The target is a cystatin domain-containing protein from Durocryptodira, a group of turtles, and the sequence used here may be just one domain of it. The binder is a nanobody of 120 residues. All structures and binding effects described here are predicted by computation, and none has been measured.

Target sequence: MSSMGGWSETLDATRKVQVIADEVKPQLEEKDKKPYPVFVAIKYRSQMVAGTNYLIKVSVSNSNDECVHLKVFQSLPHEKKGPSLTSYETGKTKNDPLEPF

Starting nanobody: QVQLVETGGGLVQAGGSLRLSCAASGNTSSILQSGWFRQAPGKQRELVAAITSGGSTNYADSVKGRFTISRDNTKGSVYLQMNSLKPEDTAVYYCAALAPSGEDAPIYYWGRGTQVTVSS

Modelled complex:
Amino acid sequence: MSSMGGWSETLDATRKVQVIADEVKPQLEEKDKKPYPVFVAIKYRSQMVAGTNYLIKVSVSNSNDECVHLKVFQSLPHEKKGPSLTSYETGKTKNDPLEPF
Amino acid sequence: QVQLVETGGGLVQAGGSLRLSCAASGNTSSILQSGWFRQAPGKQRELVAAITSGGSTNYADSVKGRFTISRDNTKGSVYLQMNSLKPEDTAVYYCAALAPSGEDAPIYYWGRGTQVTVSS
């Protein structure tokens, strides 16, 4: 019933998930108004919609366990649009669960 | 690679029922979500229902309470039970799977589609 349904289990990020994160990184930096010189995707979940929603856990520090969680929408392939950052949560850690938001 | 084949489409009177089936073959254990999309003439392809390997579901608002997605964990088959059909449900219905390919980013796999026509 809710938009919280249909999410995969949490999986390790892959090279292609890092590419998705990198494509939305400028959108995050604009919205959060700060640079992210460290930006390493480590976990993700996916959801089938009219495209694909991703939740991506991104490590943002080499010196601590600080992460951000990204919600990213990718349209179906034939629509020829890049991924867009739907929303994000800061102040997360590597151990915080990747919960739908 | 994943291959998907739909069956069960046809012509039905309004108020009737149909059951669509989707057989999956190939690397089916890698499938993260399966689902049904539909496309009516002149419209964009829209999600109807989705189900994860763990059984969590998601439905379009227009079909809630009338359609039920299910899957057979043993066979990897996915089903769409369509009840209380309306003429506006007329469309080509596509089975879809979201599964990793090669480099583990998930991509969409599609069946060829099956026509559902609901007469008034």

Residues are numbered sequentially along each chain, without an antibody numbering scheme. The site on the target spans its N-terminal stretch (including M1, S2, G5, G6, W7 and L11), T14 and the following helix with K16, a hairpin from Y44 to Y54, and loop residue L76.

At the start, the nanobody's Q33, F37, L47, A50 and Y108 surround target M48. CDR2 lies against target G6 and W7, CDR3 reaches the helix and the hairpin, and framework W110 rests on target L76. Each step makes one or more replacements in the best design so far and is compared with it.

The first step is Y108I, and predicted affinity decreases sharply. In CDR3, the tyrosine lies against target M48, G51 and L76 and hydrogen-bonds to the G51 backbone. With isoleucine, the complex cannot be modelled reliably. A short, branched side chain probably cannot span these residues as the ring does, and it offers no hydrogen-bonding group.

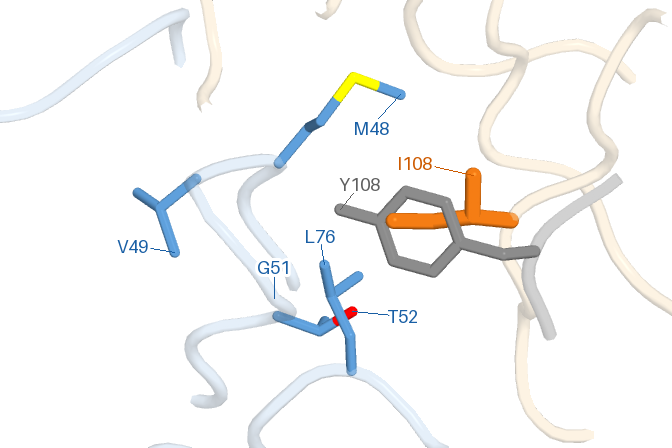
Y108I near target M48, G51 and L76, with the old side chain gray, the new one orange and the target's residues blue. Here and below, any dashes link polar atoms that lie close in one sampled model; a bond that most other predictions lack is treated as absent in the text.

With L32M, predicted affinity is essentially unchanged. Both side chains at this CDR1 position touch target L11, and the nanobody's L98 gains contact with target M48. One flexible hydrophobic residue seems able to stand in for the other. The design keeps leucine.

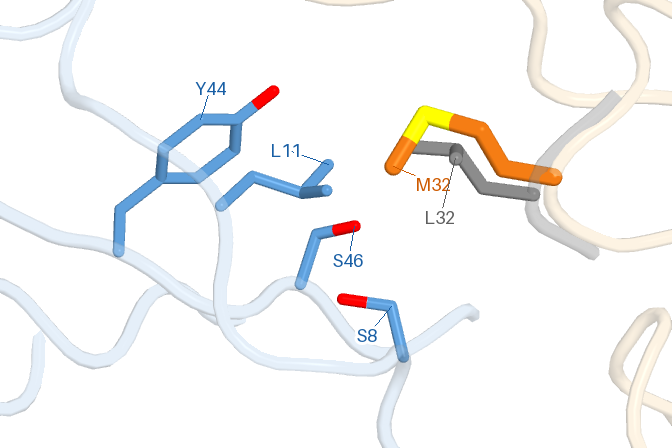
L32M beside target S8, L11, Y44 and S46.

L32F+T52R produces a large decrease in predicted affinity. The original leucine contacts target L11, while T52 in CDR2 fits against target G6 and W7. The variant has no dependable binding arrangement to inspect. Both new side chains are bulkier, so crowding is plausible, but either could be responsible.

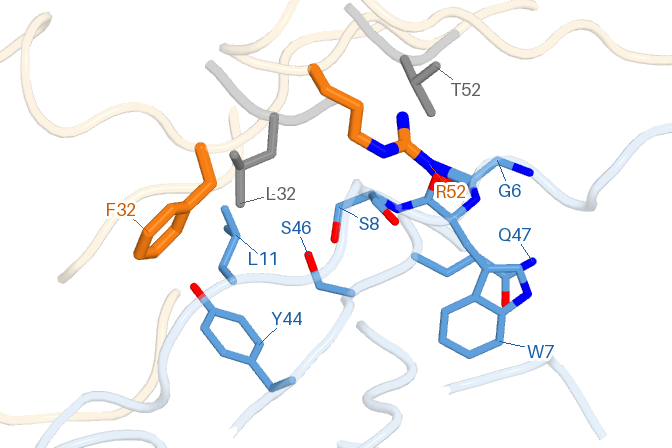
L32F+T52R with target G6, W7, L11 and Y44.

Next comes T52Q+N58Y, for which predicted affinity falls steeply. Both positions are in CDR2, where T52 meets target G6 and W7 and N58 only brushes target S2, G5 and Q47 through V49. Again the model cannot place the nanobody with confidence. Larger residues may not fit so close to the target's backbone, although the two effects cannot be separated.

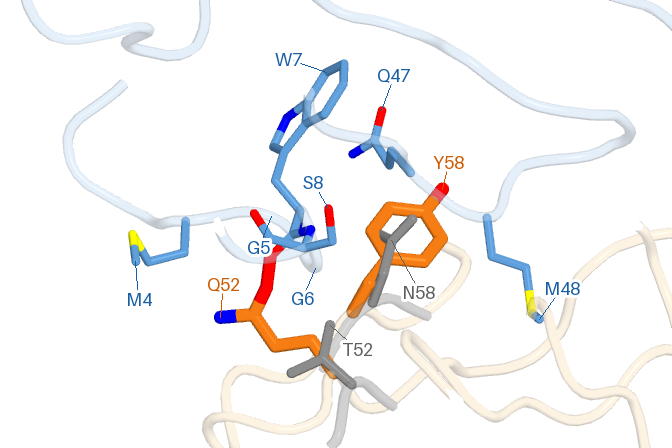
T52Q+N58Y near target G5, G6, W7, Q47 and M48.

Predicted affinity decreases with P106S. The CDR3 proline sits against the rings of target Y44 and Y54, whereas serine only grazes them and S46. The nanobody's S56 also loses its hydrogen bond to the target G6 backbone. Proline probably supplies both a nonpolar surface for the tyrosines and stiffness for the loop.

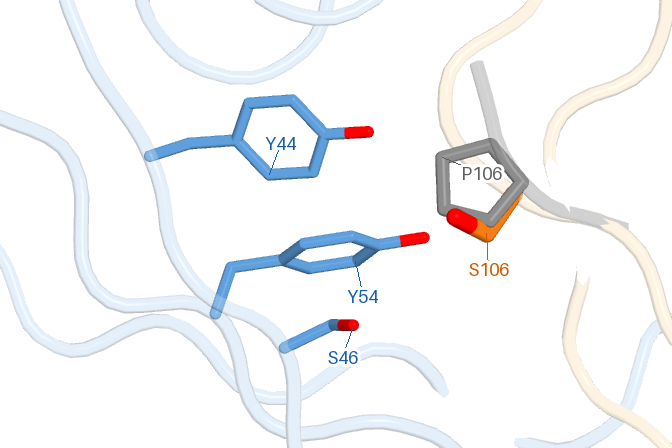
P106S facing target Y44, S46 and Y54.

The replacement S34T increases predicted affinity. Serine and threonine at this CDR1 position both make only slight contact with target M48, so the contacts do not explain the gain. Threonine's branched side chain may steady the local structure. T34 is carried forward in the new best design so far.

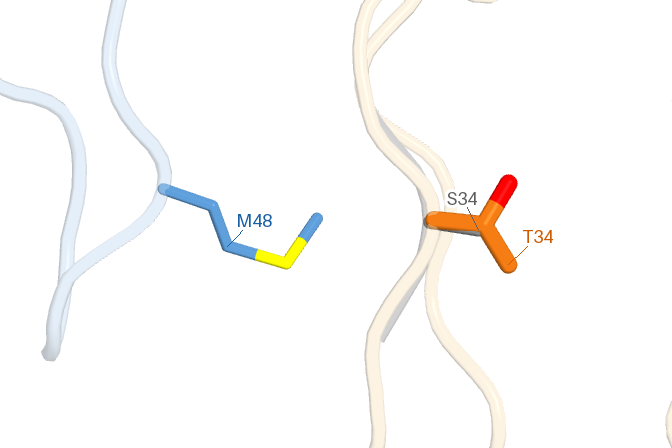
S34T next to target M48.

For P106Y+Y108F, predicted affinity decreases. Tyrosine at 106 gives up proline's contact with target Y44, instead hydrogen-bonding to T14 and touching K16, I20 and Y54. Phenylalanine at 108 still covers target M48, G51 and L76 but, lacking a hydroxyl, loses the bond to G51.

Elsewhere, the nanobody's Q33 and T52 gain contacts, while its L32 leaves target L11, its D104 leaves target K16, and its E103 loses a backbone hydrogen bond to target T14. New contacts evidently need not make up for those they displace, though neither replacement can be blamed alone.

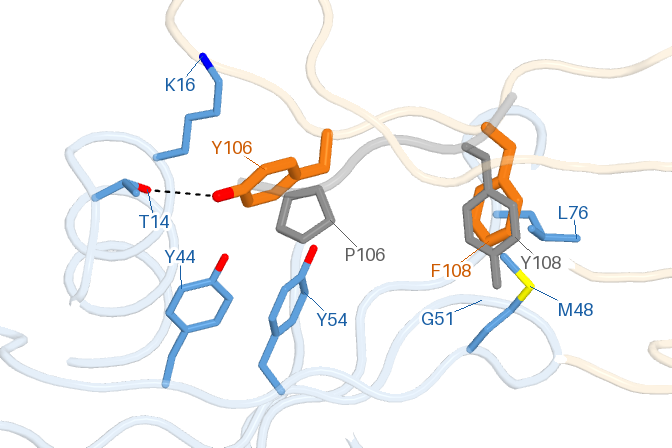
P106Y+Y108F among target T14, K16, Y44, M48, G51, Y54 and L76.

L32K+L98G brings a steep drop in predicted affinity. L32 now lies against target S8 and L11, but lysine finds no lasting partner. In CDR3, glycine at 98 retains little of leucine's contact with target M48. The nanobody's E103, D104 and P106 also lose contacts, despite gains at its Q33 and Y108. Removing hydrophobic surface at both positions is a likely cause, and glycine may also loosen the loop.

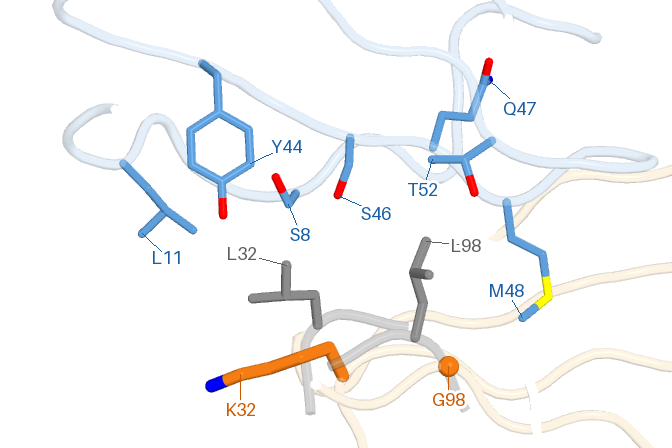
L32K+L98G with target S8, L11, S46 and M48.

D104I+A105P also lowers predicted affinity. In the best design so far, D104 of CDR3 forms a salt bridge with target K16, and A105 touches the same lysine. Isoleucine cannot pair with the charge and hardly reaches K16, while proline contacts both K16 and target I20. The nanobody's L32, E103 and P106 lose contacts, and its Q33 gains some. The missing salt bridge may matter, but so may the constraint that proline puts on the backbone.

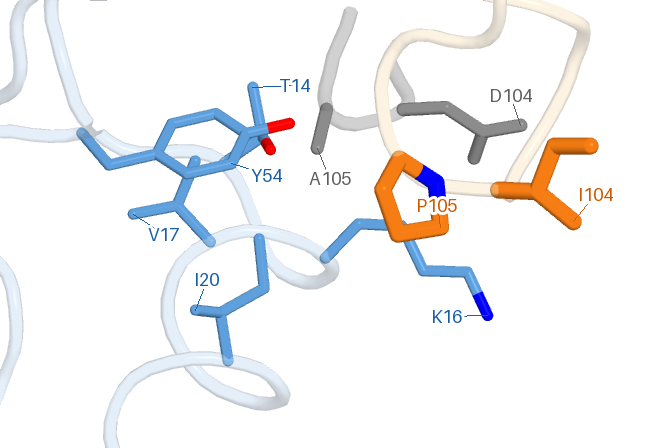
D104I+A105P beside target T14, K16, V17 and I20.

With T34N+Y108H, the decrease in predicted affinity is large. Asparagine at 34, like threonine, scarcely meets target M48. Histidine at 108 keeps the hydrogen bond to target G51 and the contacts with G51 and L76, but no longer covers M48. The nanobody's N58 loses a bond to the M48 backbone, while its Q33 and F37 gain contacts. The smaller, more polar ring may be a poor partner for methionine, although T34N could contribute too.

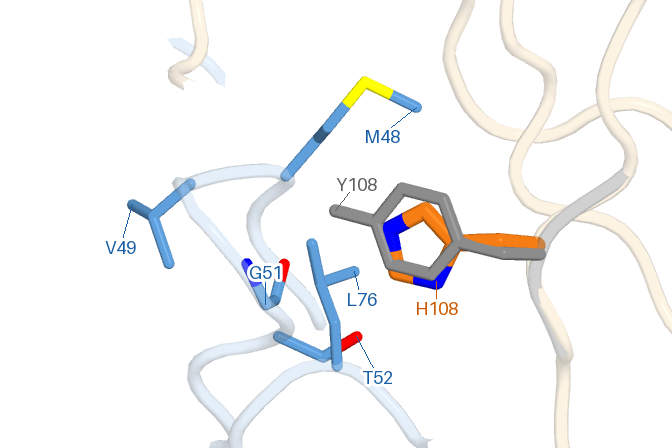
Y108H near target M48, G51 and L76.

T52Q+S56L decreases predicted affinity greatly. Glutamine at 52 stays against target G6 and trades threonine's packing with W7 for a hydrogen bond to its backbone. Leucine at 56, also in CDR2, cannot make serine's bond to the G6 backbone and only skims that residue. The nanobody's Q33 loses its bond to the target S46 side chain while finding other partners, and its N58 loses the bond to target M48. This stretch of target may favor small neighbors, but enlargement at 52 is never tested alone.

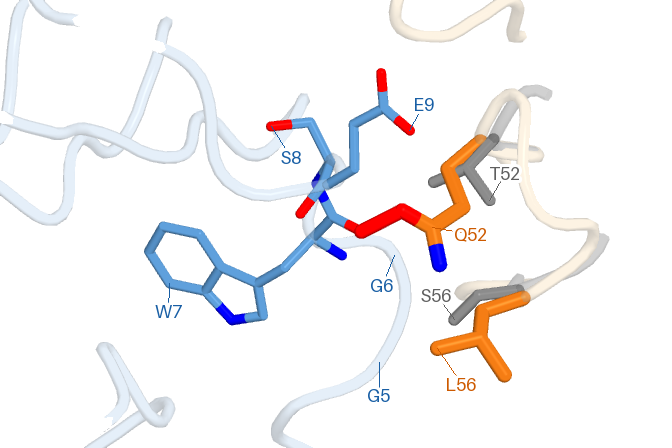
T52Q+S56L along target G5, G6, W7 and S8.

The pair Q33T+S56T increases predicted affinity. Threonine at 33 in CDR1 keeps contact with target M48 but lacks glutamine's hydrogen bonds to S46. Threonine at 56 loses the bond to target G6 and sits only loosely by G5, G6 and W7.

The gains appear at the nanobody's N58, which exchanges its bond to target M48 for contact with S2 and hydrogen bonds to the backbones of S2 and G5. The pair may let CDR2 settle better against the target's N-terminus, though neither replacement can take the credit alone. Both join T34 in the best design so far.

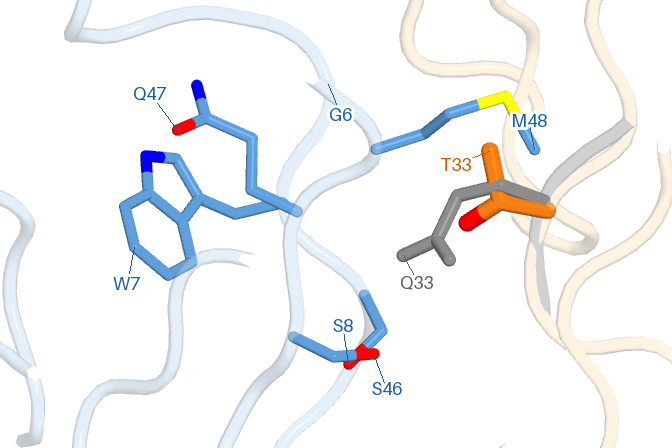
Q33T near target S46, Q47 and M48.

Predicted affinity decreases strongly with A96N+L98D, both in CDR3. Position 96 makes only marginal contact with target M48 before and after. Aspartate at 98 replaces leucine's packing against M48 with glancing contacts to target S46, M48 and T52. The nanobody's I107 and Y108 gain interactions, but its N58, E103 and D104 lose some. A charge beside methionine is probably costly, and asparagine may also crowd the base of the loop.

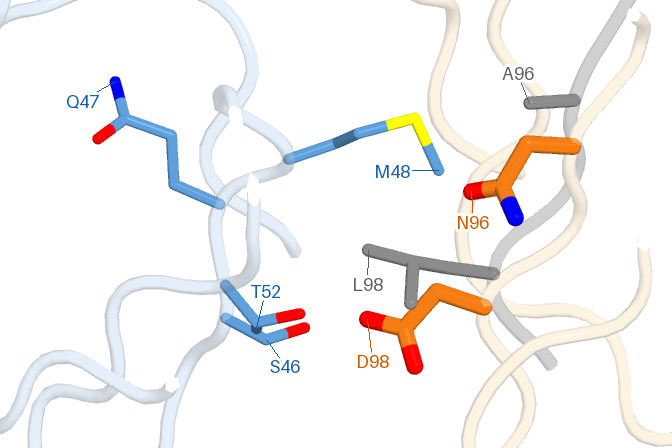
L98D+A96N with target S46, Q47, M48 and T52.

L98F+A105K leads to a large decrease in predicted affinity. The nanobody shifts on the target: residue 98 moves from target M48 to V40 and I42, and residue 105 from target K16 to K94. Its N58 loses its hold on target S2 and G5. Phenylalanine may be too bulky for the original site, or the new lysine may be repelled by K16. The new contacts belong to a different arrangement and cannot settle which.

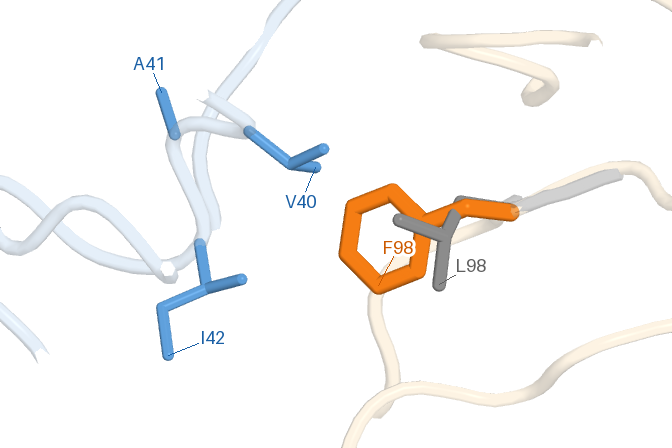
L98F near target V40, A41 and I42, with the old binder laid onto the new pose.

A97F sharply decreases predicted affinity. At the base of CDR3, both alanine and phenylalanine have only a faint contact with target M48, so the contacts leave the loss unexplained. The large ring might disturb the nanobody's own packing.

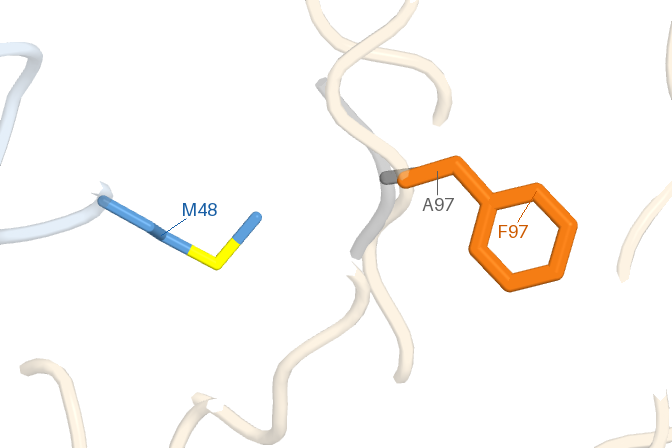
A97F beside target M48.

With N58D, predicted affinity decreases. Aspartate preserves the contacts with target M1, S2 and G5 and the hydrogen bond to the S2 backbone, but the bond to the G5 backbone disappears. Asparagine's amide can both donate and accept hydrogen bonds, whereas a carboxylate only accepts them, which plausibly accounts for the difference.

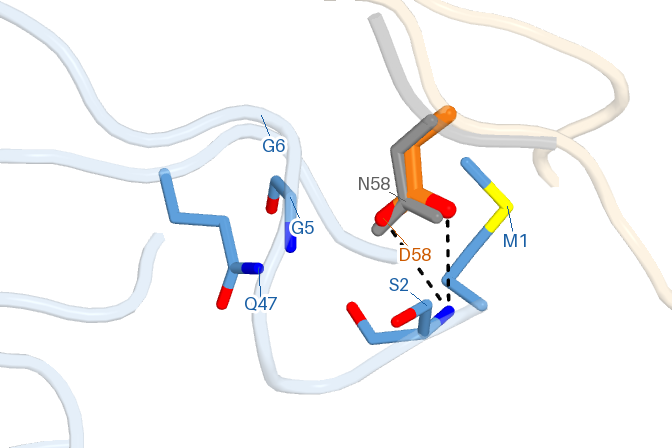
N58D near target M1, S2, G5 and G6.

The best design overall is therefore Q33T+S34T+S56T, with higher predicted affinity than the start and a confidently modelled interface.

Final nanobody: QVQLVETGGGLVQAGGSLRLSCAASGNTSSILTTGWFRQAPGKQRELVAAITSGGTTNYADSVKGRFTISRDNTKGSVYLQMNSLKPEDTAVYYCAALAPSGEDAPIYYWGRGTQVTVSS

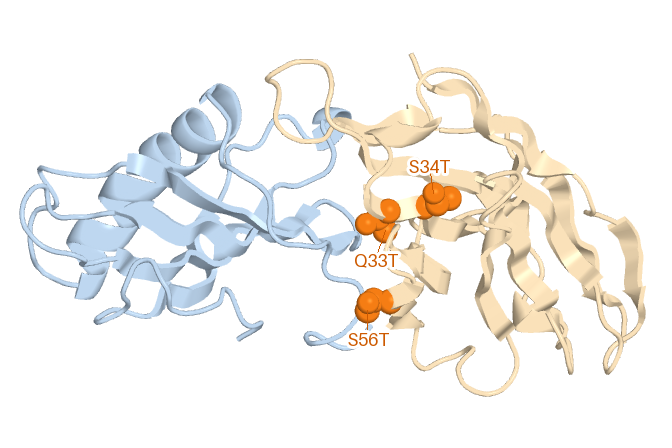
The whole final complex, with the target pale blue, the nanobody pale orange and the side chains that differ from the start as orange spheres.

For this target, the predictions favor a largely nonpolar enclosure around its M48, formed by the nanobody's T33, F37, L47, A50, L98 and Y108. Tyrosine suits 108 because it covers target M48 and L76 while hydrogen-bonding to the hairpin backbone, and W110 adds cover for L76. They also favor proline at 106 against target Y44, leucine or methionine at 32 against target L11, and asparagine at 58 for the backbone of target S2 and G5. Threonine is preferred at 34, and at 33 and 56 as a pair.

With less certainty, since these positions change only in combination, the predictions support a compact T52 against target G6 and W7, leucine at 98, and an acidic D104 with a small A105 beside target K16. They argue against bulk at 97 and probably in CDR2, against losing the ring at 108, and against serine at 106 or aspartate at 58. Charges beside target M48 or L11 also look best avoided.